# Fitting a minibinder to a CBS domain-containing protein

How does a small protein cover a greasy surface that has charges scattered through it? This site on a CBS domain-containing protein from Bacillota is mostly helical, with aliphatic and aromatic side chains beside glutamate, lysine and arginine. Burying hydrocarbon is generally favorable, while taking water away from a charge has a cost.

Target sequence: MIDKKIEDFILNQSETFMIPASNVAVLYAEHNIAHAKLMLSQYKYSRVPVLNEKKEYVGVLGLTEIVEFEMEQNFFFEKLHNTSISEIVNKDVQTVGPSVTLEEMMHKLIKEPFLPVVKRQEFMGIVVRQEILKAFSAFAHDFTKYYEITKRD

Starting minibinder, 76 residues: SREFMMKLKMYFKEYKDIIAAMTLKQAQDELEYLYEKSERSGSSDDTIRFMGAMLMMAVVFDGNGKFSEDDFVKKN

Structure prediction before any mutation:
């Protein structure tokens, strides 16, 4: 457990952490899998959040889930048009709330390169490992700027 | 906060060769162990060790290394 002031300073870089929902491509759970495959392929997204018709967060979908479905269907591609995204969405991707501690956020980023940020089912945005790196770098540089510290080289 | 940064840099540097020699799965398993240890002990030192190792895993496996040991070294 780290000093609360240090945690608050690092987390106050939250605008540099989170990519806001308005800048994140999404899919809707009621659309079919063929639509999802085309969208992911055309725009070169690896994985995107999935929302329901109420715009509530449902899970994540990527080409892995689609390929797994295709293999289960023995590559009978007509099923892609007849099956909704809701049947294959990955609901096991960990999420965080806006009140998550830095330690919990970093723990969840061990296995996932990004985390959906969700508040009461509302999709707020995503956090990625690279944004954590940027926040720590900014913290290190800001601290050094205000305090000259001599170190052995 | 000087102690925090000193320990963070120390653990980040310590894990450089360790993490670089691992597969991603091995690194994830090591980080799970470090996190669980920090939760059991409640110690700030174990938490900082976890954070340093996690940052190194991100450098090694995500390929966008804005962090280097030079970013943590104070200049005279």
């Amino acid at each position: 457990m780290i000093d609360k002031k240090i945690e608050d300073f690092i987390l106050n870089q939250s605008e540099t952490f989170m990519i806001p929902a308005s800048n994140v491509a999404v899919l809707y759970a009621e659309h079919n899998i063929a639509h999802a495959k085309l969208m992911l392929s055309q725009y070169k997204y690896s994985r995107v959040p999935v929302l329901n018709e109420k715009k509530e967060y449902v899970g994540v979908l990527g080409l892995t889930e689609i390929v797994e479905f295709e293999m289960e269907q023995n590559f009978f591609f007509e099923k892609l048009h007849n099956t909704s995204i809701s049947e294959i969405v990955n609901k096991d991707v960990q999420t965080v709330g806006p009140s998550v501690t830095l330690e919990e956020m970093m723990h969840k980023l061990i296995k996932e390169p990004f985390l959906p940020v969700v508040k009461r089912q509302e999709f707020m945005g995503i956090v990625v490992r690279q944004e954590i790196l940027k926040a720590f770098s900014a913290f290190a540089h800001d601290f050094t700027k205000y305090y000259e510290i001599t170190k052995r080289d | 906060s000087r102690e925090f940064m000193m320990k963070l840099k120390m653990y980040f540097k310590e894990y450089k060769d360790i993490i670089a020699a691992m597969t991603l799965k091995q690194a994830q398993d090591e980080l799970e162990y470090l996190y669980e240890k920090s939760e059991r002990s409640g110690s700030s030192d174990d938490t900082i060790r976890f954070m340093g190792a996690m940052l190194m895993m991100a450098v090694v496996f995500d390929g966008n290394g804005k962090f280097s040991e030079d970013d943590f070294v104070k200049k005279n």

All structures and binding effects here are computed, with nothing measured in the laboratory.

At the start, binder helix 1 meets target Ile2, Ile6, Phe136 and Phe139, and helix 2 meets target His107 and Ile110. Helix 3 runs from target Met1 across Met106 to Arg129 and Leu133. Each mutant is built on, and compared with, the best design so far, called the incumbent.

## The strands and helix 3

The S68D/K74L mutant is predicted to bind far more strongly than the starting design. Neither original strand residue has a steady target contact. Afterwards, Asp68 only grazes target Ser137 and Leu74 still has no lasting partner, but the binder shifts and its Phe72 settles against target Ala140. Making the strands more negative and adding a hydrophobe may favor this seating, though neither swap can be credited alone. Both carry forward.

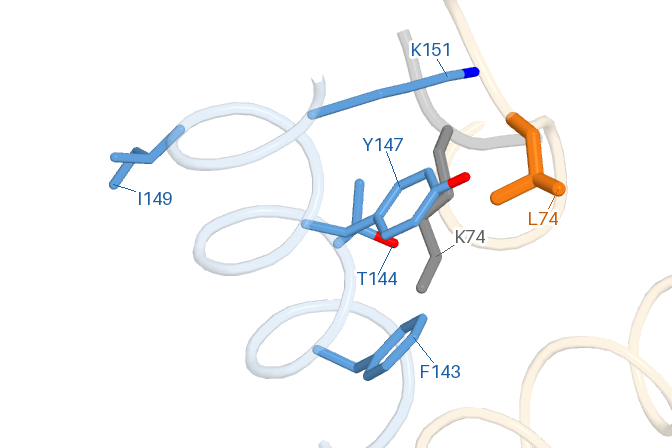
K74L with target Phe143, Thr144 and Tyr147; close-ups show the old side chain in gray, the new one in orange and target residues in blue. Each close-up shows one of several predicted models, with close polar atoms joined by dashes; some don't hold up in repeat predictions, and the text doesn't count them.

Computed affinity following S44N/T47E turns out lower. Binder position 44 just brushes target Met1 either way. Binder Thr47 lies against target Met1, Ile2 and Glu103 and hydrogen-bonds to the Met1 backbone. Glu47 adds a bond to the Ile2 backbone but brings its carboxylate close to Glu103, and that repulsion plausibly outweighs the gain.

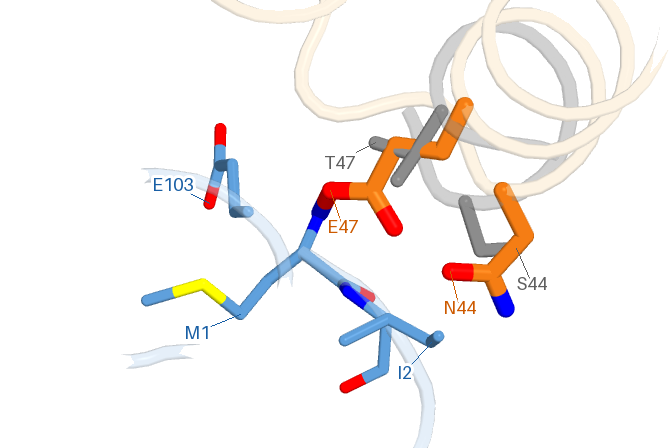
T47E and S44N with target Met1, Ile2 and Glu103.

With L55V, binding is expected to decrease relative to the incumbent. Leu55, in binder helix 3, spans target Leu133 and Phe136, whereas the shorter valine reaches only Phe136. Binder Asp62 also loses a backbone hydrogen bond with target Gln130. Both side chains are nonpolar, so the likely issue is reach, perhaps compounded by valine's weaker preference for helices.

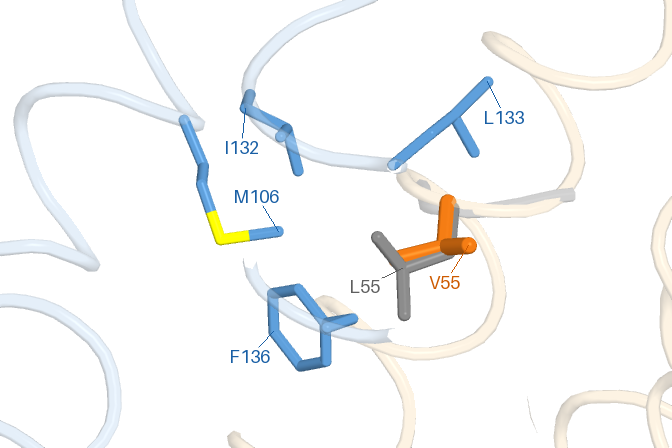
L55V among target Met106, Ile132, Leu133 and Phe136.

Predicted affinity for F72Y is compromised. Phe72, on binder strand 2, rests against target Ala140. With the added hydroxyl the pose changes, and the ring instead meets target Phe114, Ile126 and Val128. Binder Leu74 finds target Asn23 and Ala25, while binder Phe4 leaves target Phe139. The new contacts apparently fail to repay the loss of the earlier arrangement.

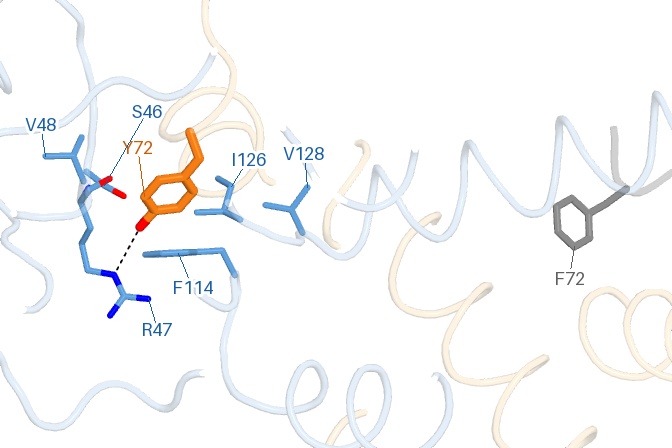
F72Y near target Phe114, Ile126 and Val128, with the old binder laid onto the new pose.

## The helical face

For L8K/M51F, modelled affinity falls steeply. In the incumbent, Leu8 of helix 1 touches target Phe136, and Met51 of helix 3 fits among target Ile2, Leu102 and Met106. The mutant cannot be placed reliably, so its contacts are unknown. A charge beside an aromatic ring, a rigid ring replacing a flexible chain, or both could be responsible.

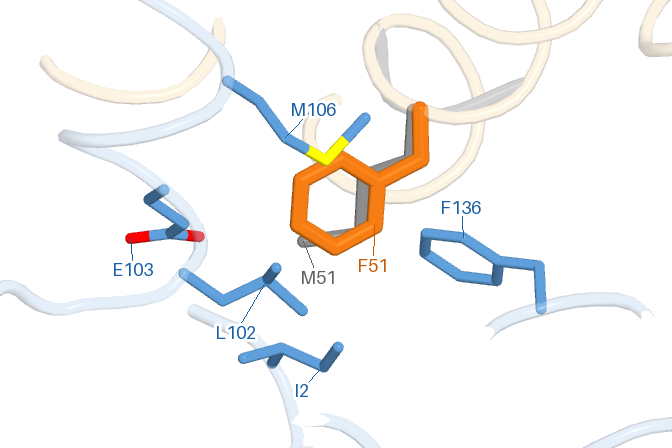
M51F with target Ile2, Leu102, Met106 and Phe136.

Against the target, L31F/V59Y is predicted to perform far worse than the incumbent. Leu31 on binder helix 2 contacts target Ile110, and Val59 on helix 3 contacts target Leu133. With aromatics at both positions, no dependable binding arrangement emerges. Crowding is a reasonable guess, but it cannot be assigned to either swap.

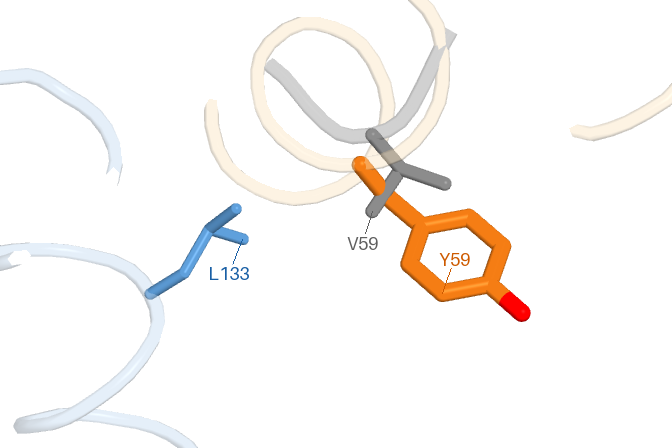
V59Y beside target Leu133, with the mutant laid onto the earlier design's pose.

The F4R/F50M mutant is expected to bind much less strongly. Binder Phe4 nestles among target Ile2, Ile6, Ile10 and Phe139. Arginine keeps Ile6 and Phe139 and forms a salt bridge with target Asp3, but gives up the other isoleucines. Binder Met50 retains the phenylalanine's partners, target Met106 and Ile110. The pose moves, separating binder Leu8 from target Phe136. An ion pair seems poor compensation for lost nonpolar packing, although F50M may share the blame.

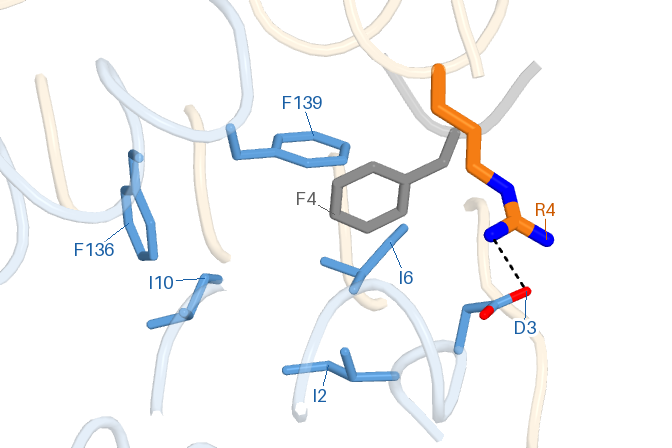
F4R with target Ile2, Asp3, Ile6, Ile10 and Phe139.

Predicted affinity following L55A comes out lower. Like valine, alanine keeps target Phe136 and loses Leu133. The binder also shifts, taking its Phe67 off target Leu133 and its Phe72 off target Ala140. Both truncations suggest that position 55 needs enough length to span its partners.

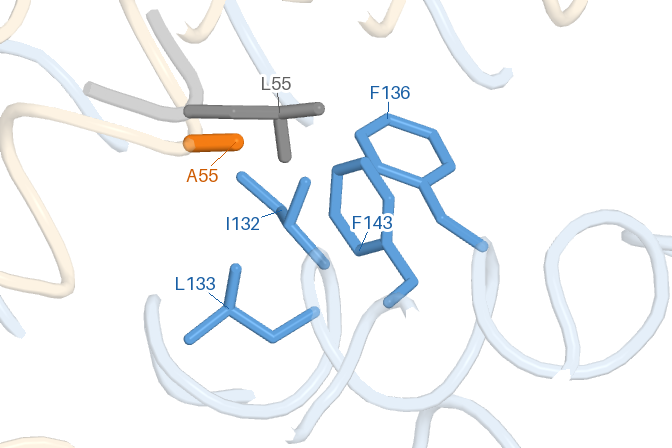
L55A with target Ile132, Leu133, Phe136 and Phe143.

Once M51H is introduced, binding is expected to decrease. Histidine preserves the methionine's contacts with target Ile2 and Met106 and hydrogen-bonds to target Glu103, but no longer reaches Leu102. Binder Thr47 also loses its packing against Glu103. A polar ring probably suits this largely oily recess less well than a flexible thioether, even with a hydrogen-bond partner available.

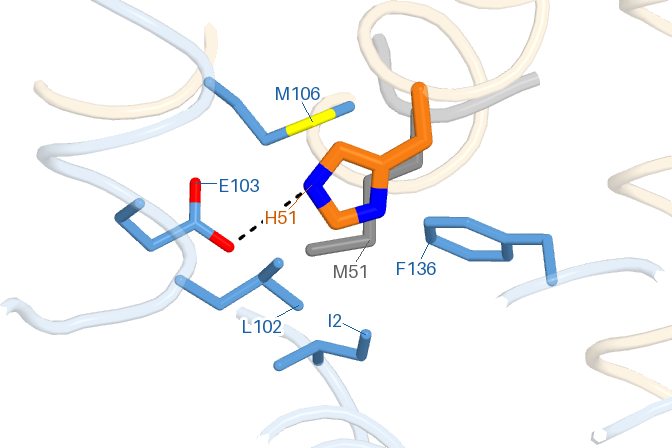
M51H among target Ile2, Leu102, Glu103 and Met106.

## Around target Arg129, Ile110 and Leu133

Computed affinity for D62H is severely compromised. Asp62, on binder helix 3, makes a salt bridge with target Arg129 and a backbone hydrogen bond with target Gln130. Histidine merely leans on Gln130, and in the altered pose binder Phe67 and Phe72 lose their hold on target Leu133 and Ala140. The carboxylate likely helps position the binder in a way a mostly neutral imidazole cannot.

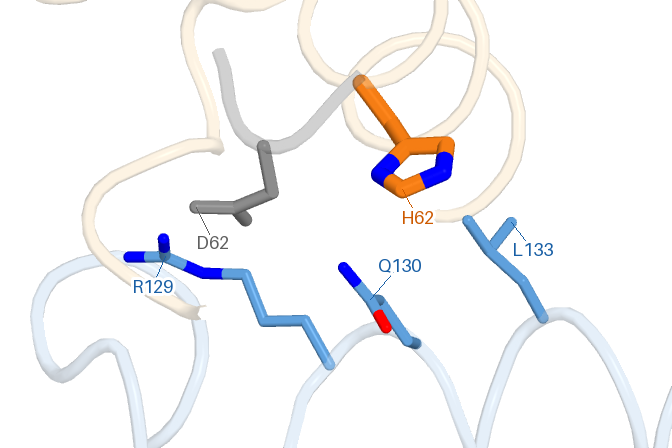
D62H with target Arg129, Gln130 and Leu133.

For L31E, predicted affinity drops sharply relative to the incumbent. Binder Leu31 offers target Ile110 a matching hydrocarbon surface, while the glutamate mutant has no trustworthy docked structure. Isoleucine's side chain cannot replace the water around a carboxylate, which may explain the penalty.

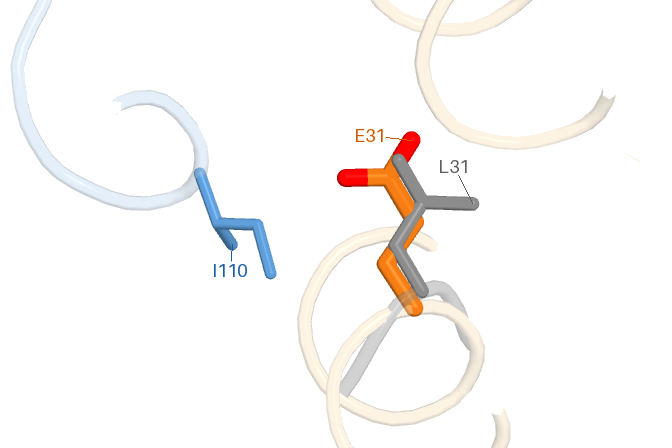
L31E beside target Ile110.

The L31R form performs far worse than the incumbent in the predictions. Again the leucine against target Ile110 gives way to a charge, and again the binder's placement is uncertain. Since both signs fare badly, the likelier problem is the loss of a compact nonpolar side chain.

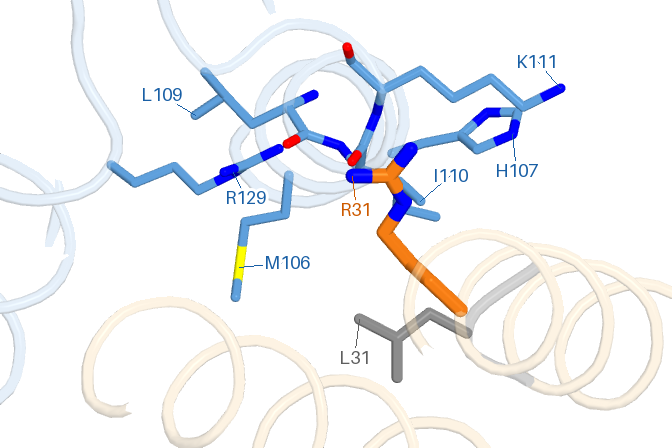
L31R near target His107, Ile110 and Lys111, with the mutant laid onto the earlier design's pose.

The L31Y/M51F mutant is computed to bind much more weakly. It replaces the leucine against target Ile110 and the methionine among target Ile2, Leu102 and Met106, and yields no convincing complex. Rings may fit these places poorly, but neither aromatic swap is tested alone, so their separate costs are unknown.

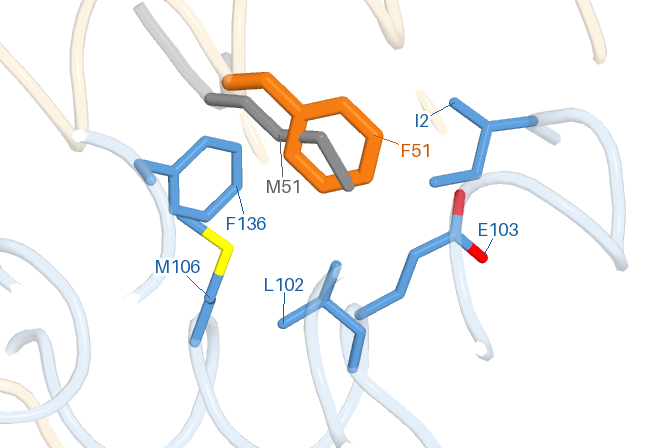
M51F near target Ile2, Leu102 and Met106, with the mutant laid onto the earlier design's pose.

Modelled affinity following S1D/L55H turns out far lower. In the incumbent, terminal Ser1 touches target Ile6 and Leu55 bridges target Leu133 and Phe136. The mutant's geometry is too uncertain to read. A polar ring at position 55 is a natural suspect given the valine and alanine results, though aspartate beside an isoleucine could also contribute.

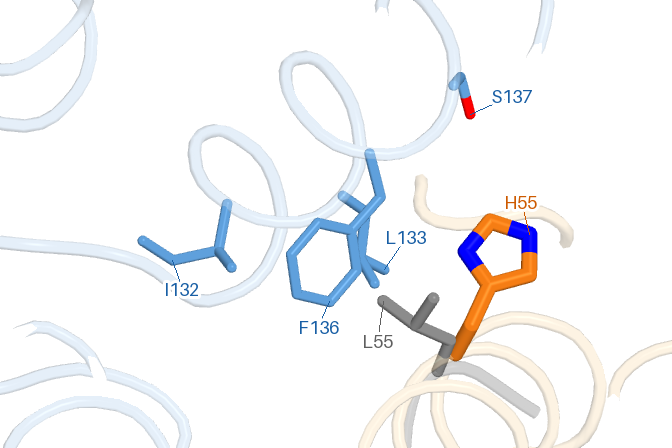
L55H with target Ile132, Leu133, Phe136 and Ser137.

## Helix 3 and the loop before it

With G42L, binding is expected to decrease greatly. Gly42, between binder helices 2 and 3, only skims target Met1, and leucine finds no steady partner. Binder Glu39 even ceases to sit near the like charge of target Glu103, so the contacts do not explain the result. The loop may need backbone angles that glycine adopts more easily.

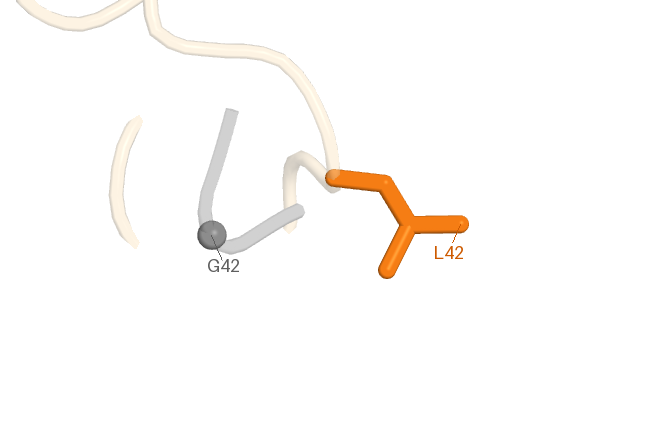
G42L, with no target residue near enough to be drawn.

Predicted affinity for M54W is improved. Met54, in binder helix 3, contacts target Met106, Leu109, Ile110 and Arg129. Tryptophan exchanges Ile110 for target Ile132, keeps the others and hydrogen-bonds to the Met106 backbone. The indole plausibly suits this pocket by combining a broad nonpolar face with an NH donor. Elsewhere, binder Met57 leaves Ile110, while binder Leu74 gains contact with target Lys134 and a backbone hydrogen bond with Ser137. This mutant becomes the incumbent.

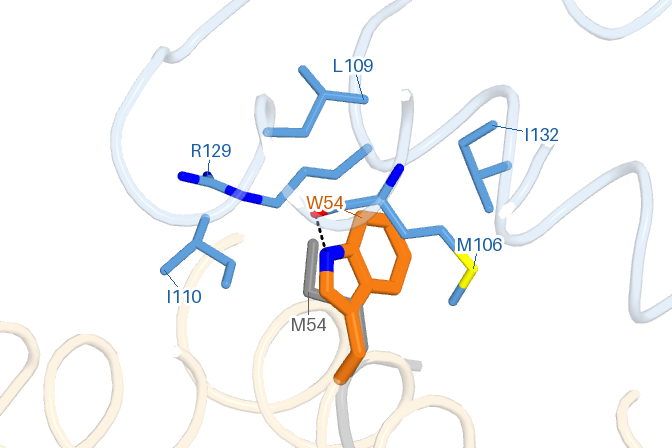
M54W among target Met106, Leu109, Ile110, Arg129 and Ile132.

## Helix 1 and the periphery

For M5F, computed affinity stays about level with the new incumbent. Methionine and phenylalanine at this helix 1 position both cover target Phe139, Ala140 and Phe143, so either hydrophobe appears adequate. Binder Leu74 loses its recent contacts, hinting that they contribute little. Met5 stays.

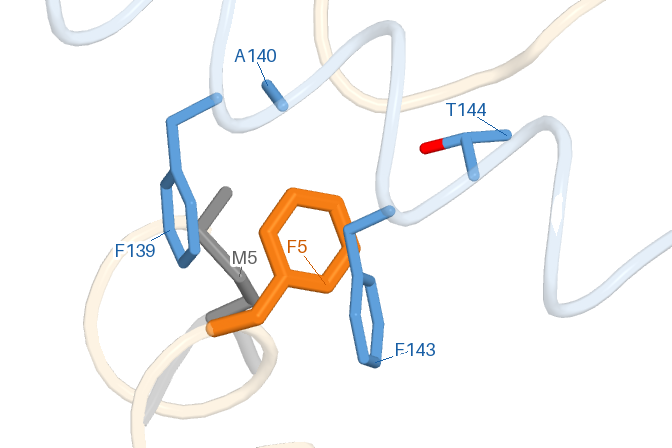
M5F with target Phe139, Ala140, Phe143 and Thr144.

Against the target, R40E/D71N is predicted to perform roughly on a par with the incumbent. Position 40 on binder helix 2 has no stable target contact with either charge. Loop residue Asp71 of the binder has a glancing contact with target Ala140, and asparagine has no steady one. These side chains probably face mostly water, and neither swap is kept.

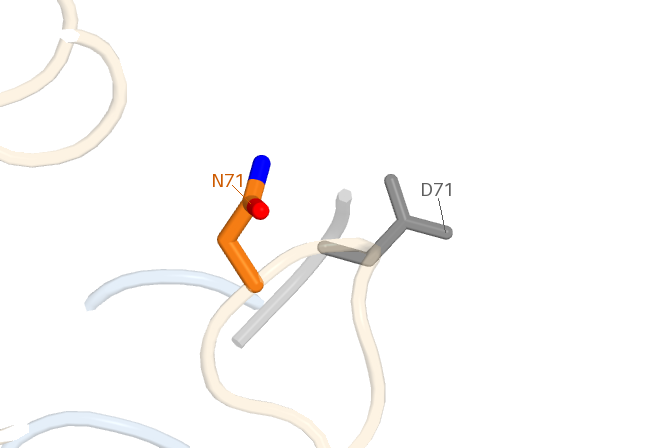
D71N, with no target residue close enough to appear.

## The whole interface

The best design overall is S68D/K74L/M54W. It is predicted to bind far better than the start, and its interface is modelled with confidence.

Final sequence: SREFMMKLKMYFKEYKDIIAAMTLKQAQDELEYLYEKSERSGSSDDTIRFMGAWLMMAVVFDGNGKFDEDDFVLKN

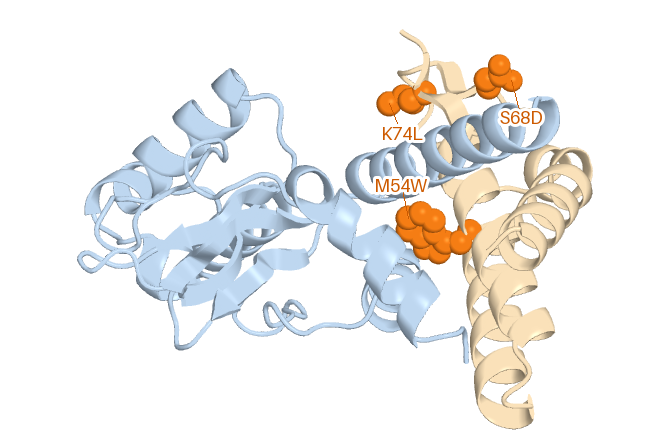
The final complex, with the target in pale blue, the binder in pale orange and the side chains changed by M54W, S68D and K74L as orange spheres.

The predictions favor a closely fitted nonpolar face on binder helix 3: flexible Met51 among target Ile2, Leu102 and Met106, Trp54 bonded to the target Met106 backbone, and Leu55 spanning target Leu133 and Phe136. They also favor an acid at binder position 62 for target Arg129 and leucine at position 31 for target Ile110. Binder position 5 accepts methionine or phenylalanine. Paired swaps support, less directly, phenylalanine at position 4 and neutral threonine at 47, while Asp68 and Leu74 are favored together on the strands.

The same predictions argue against charging binder position 31, shortening 55, putting histidine at 51 or 62, adding a hydroxyl to Phe72 or replacing Gly42 with leucine. They favor a new hydrogen bond where nonpolar packing is maintained, and tend to penalize polar contacts gained at its expense.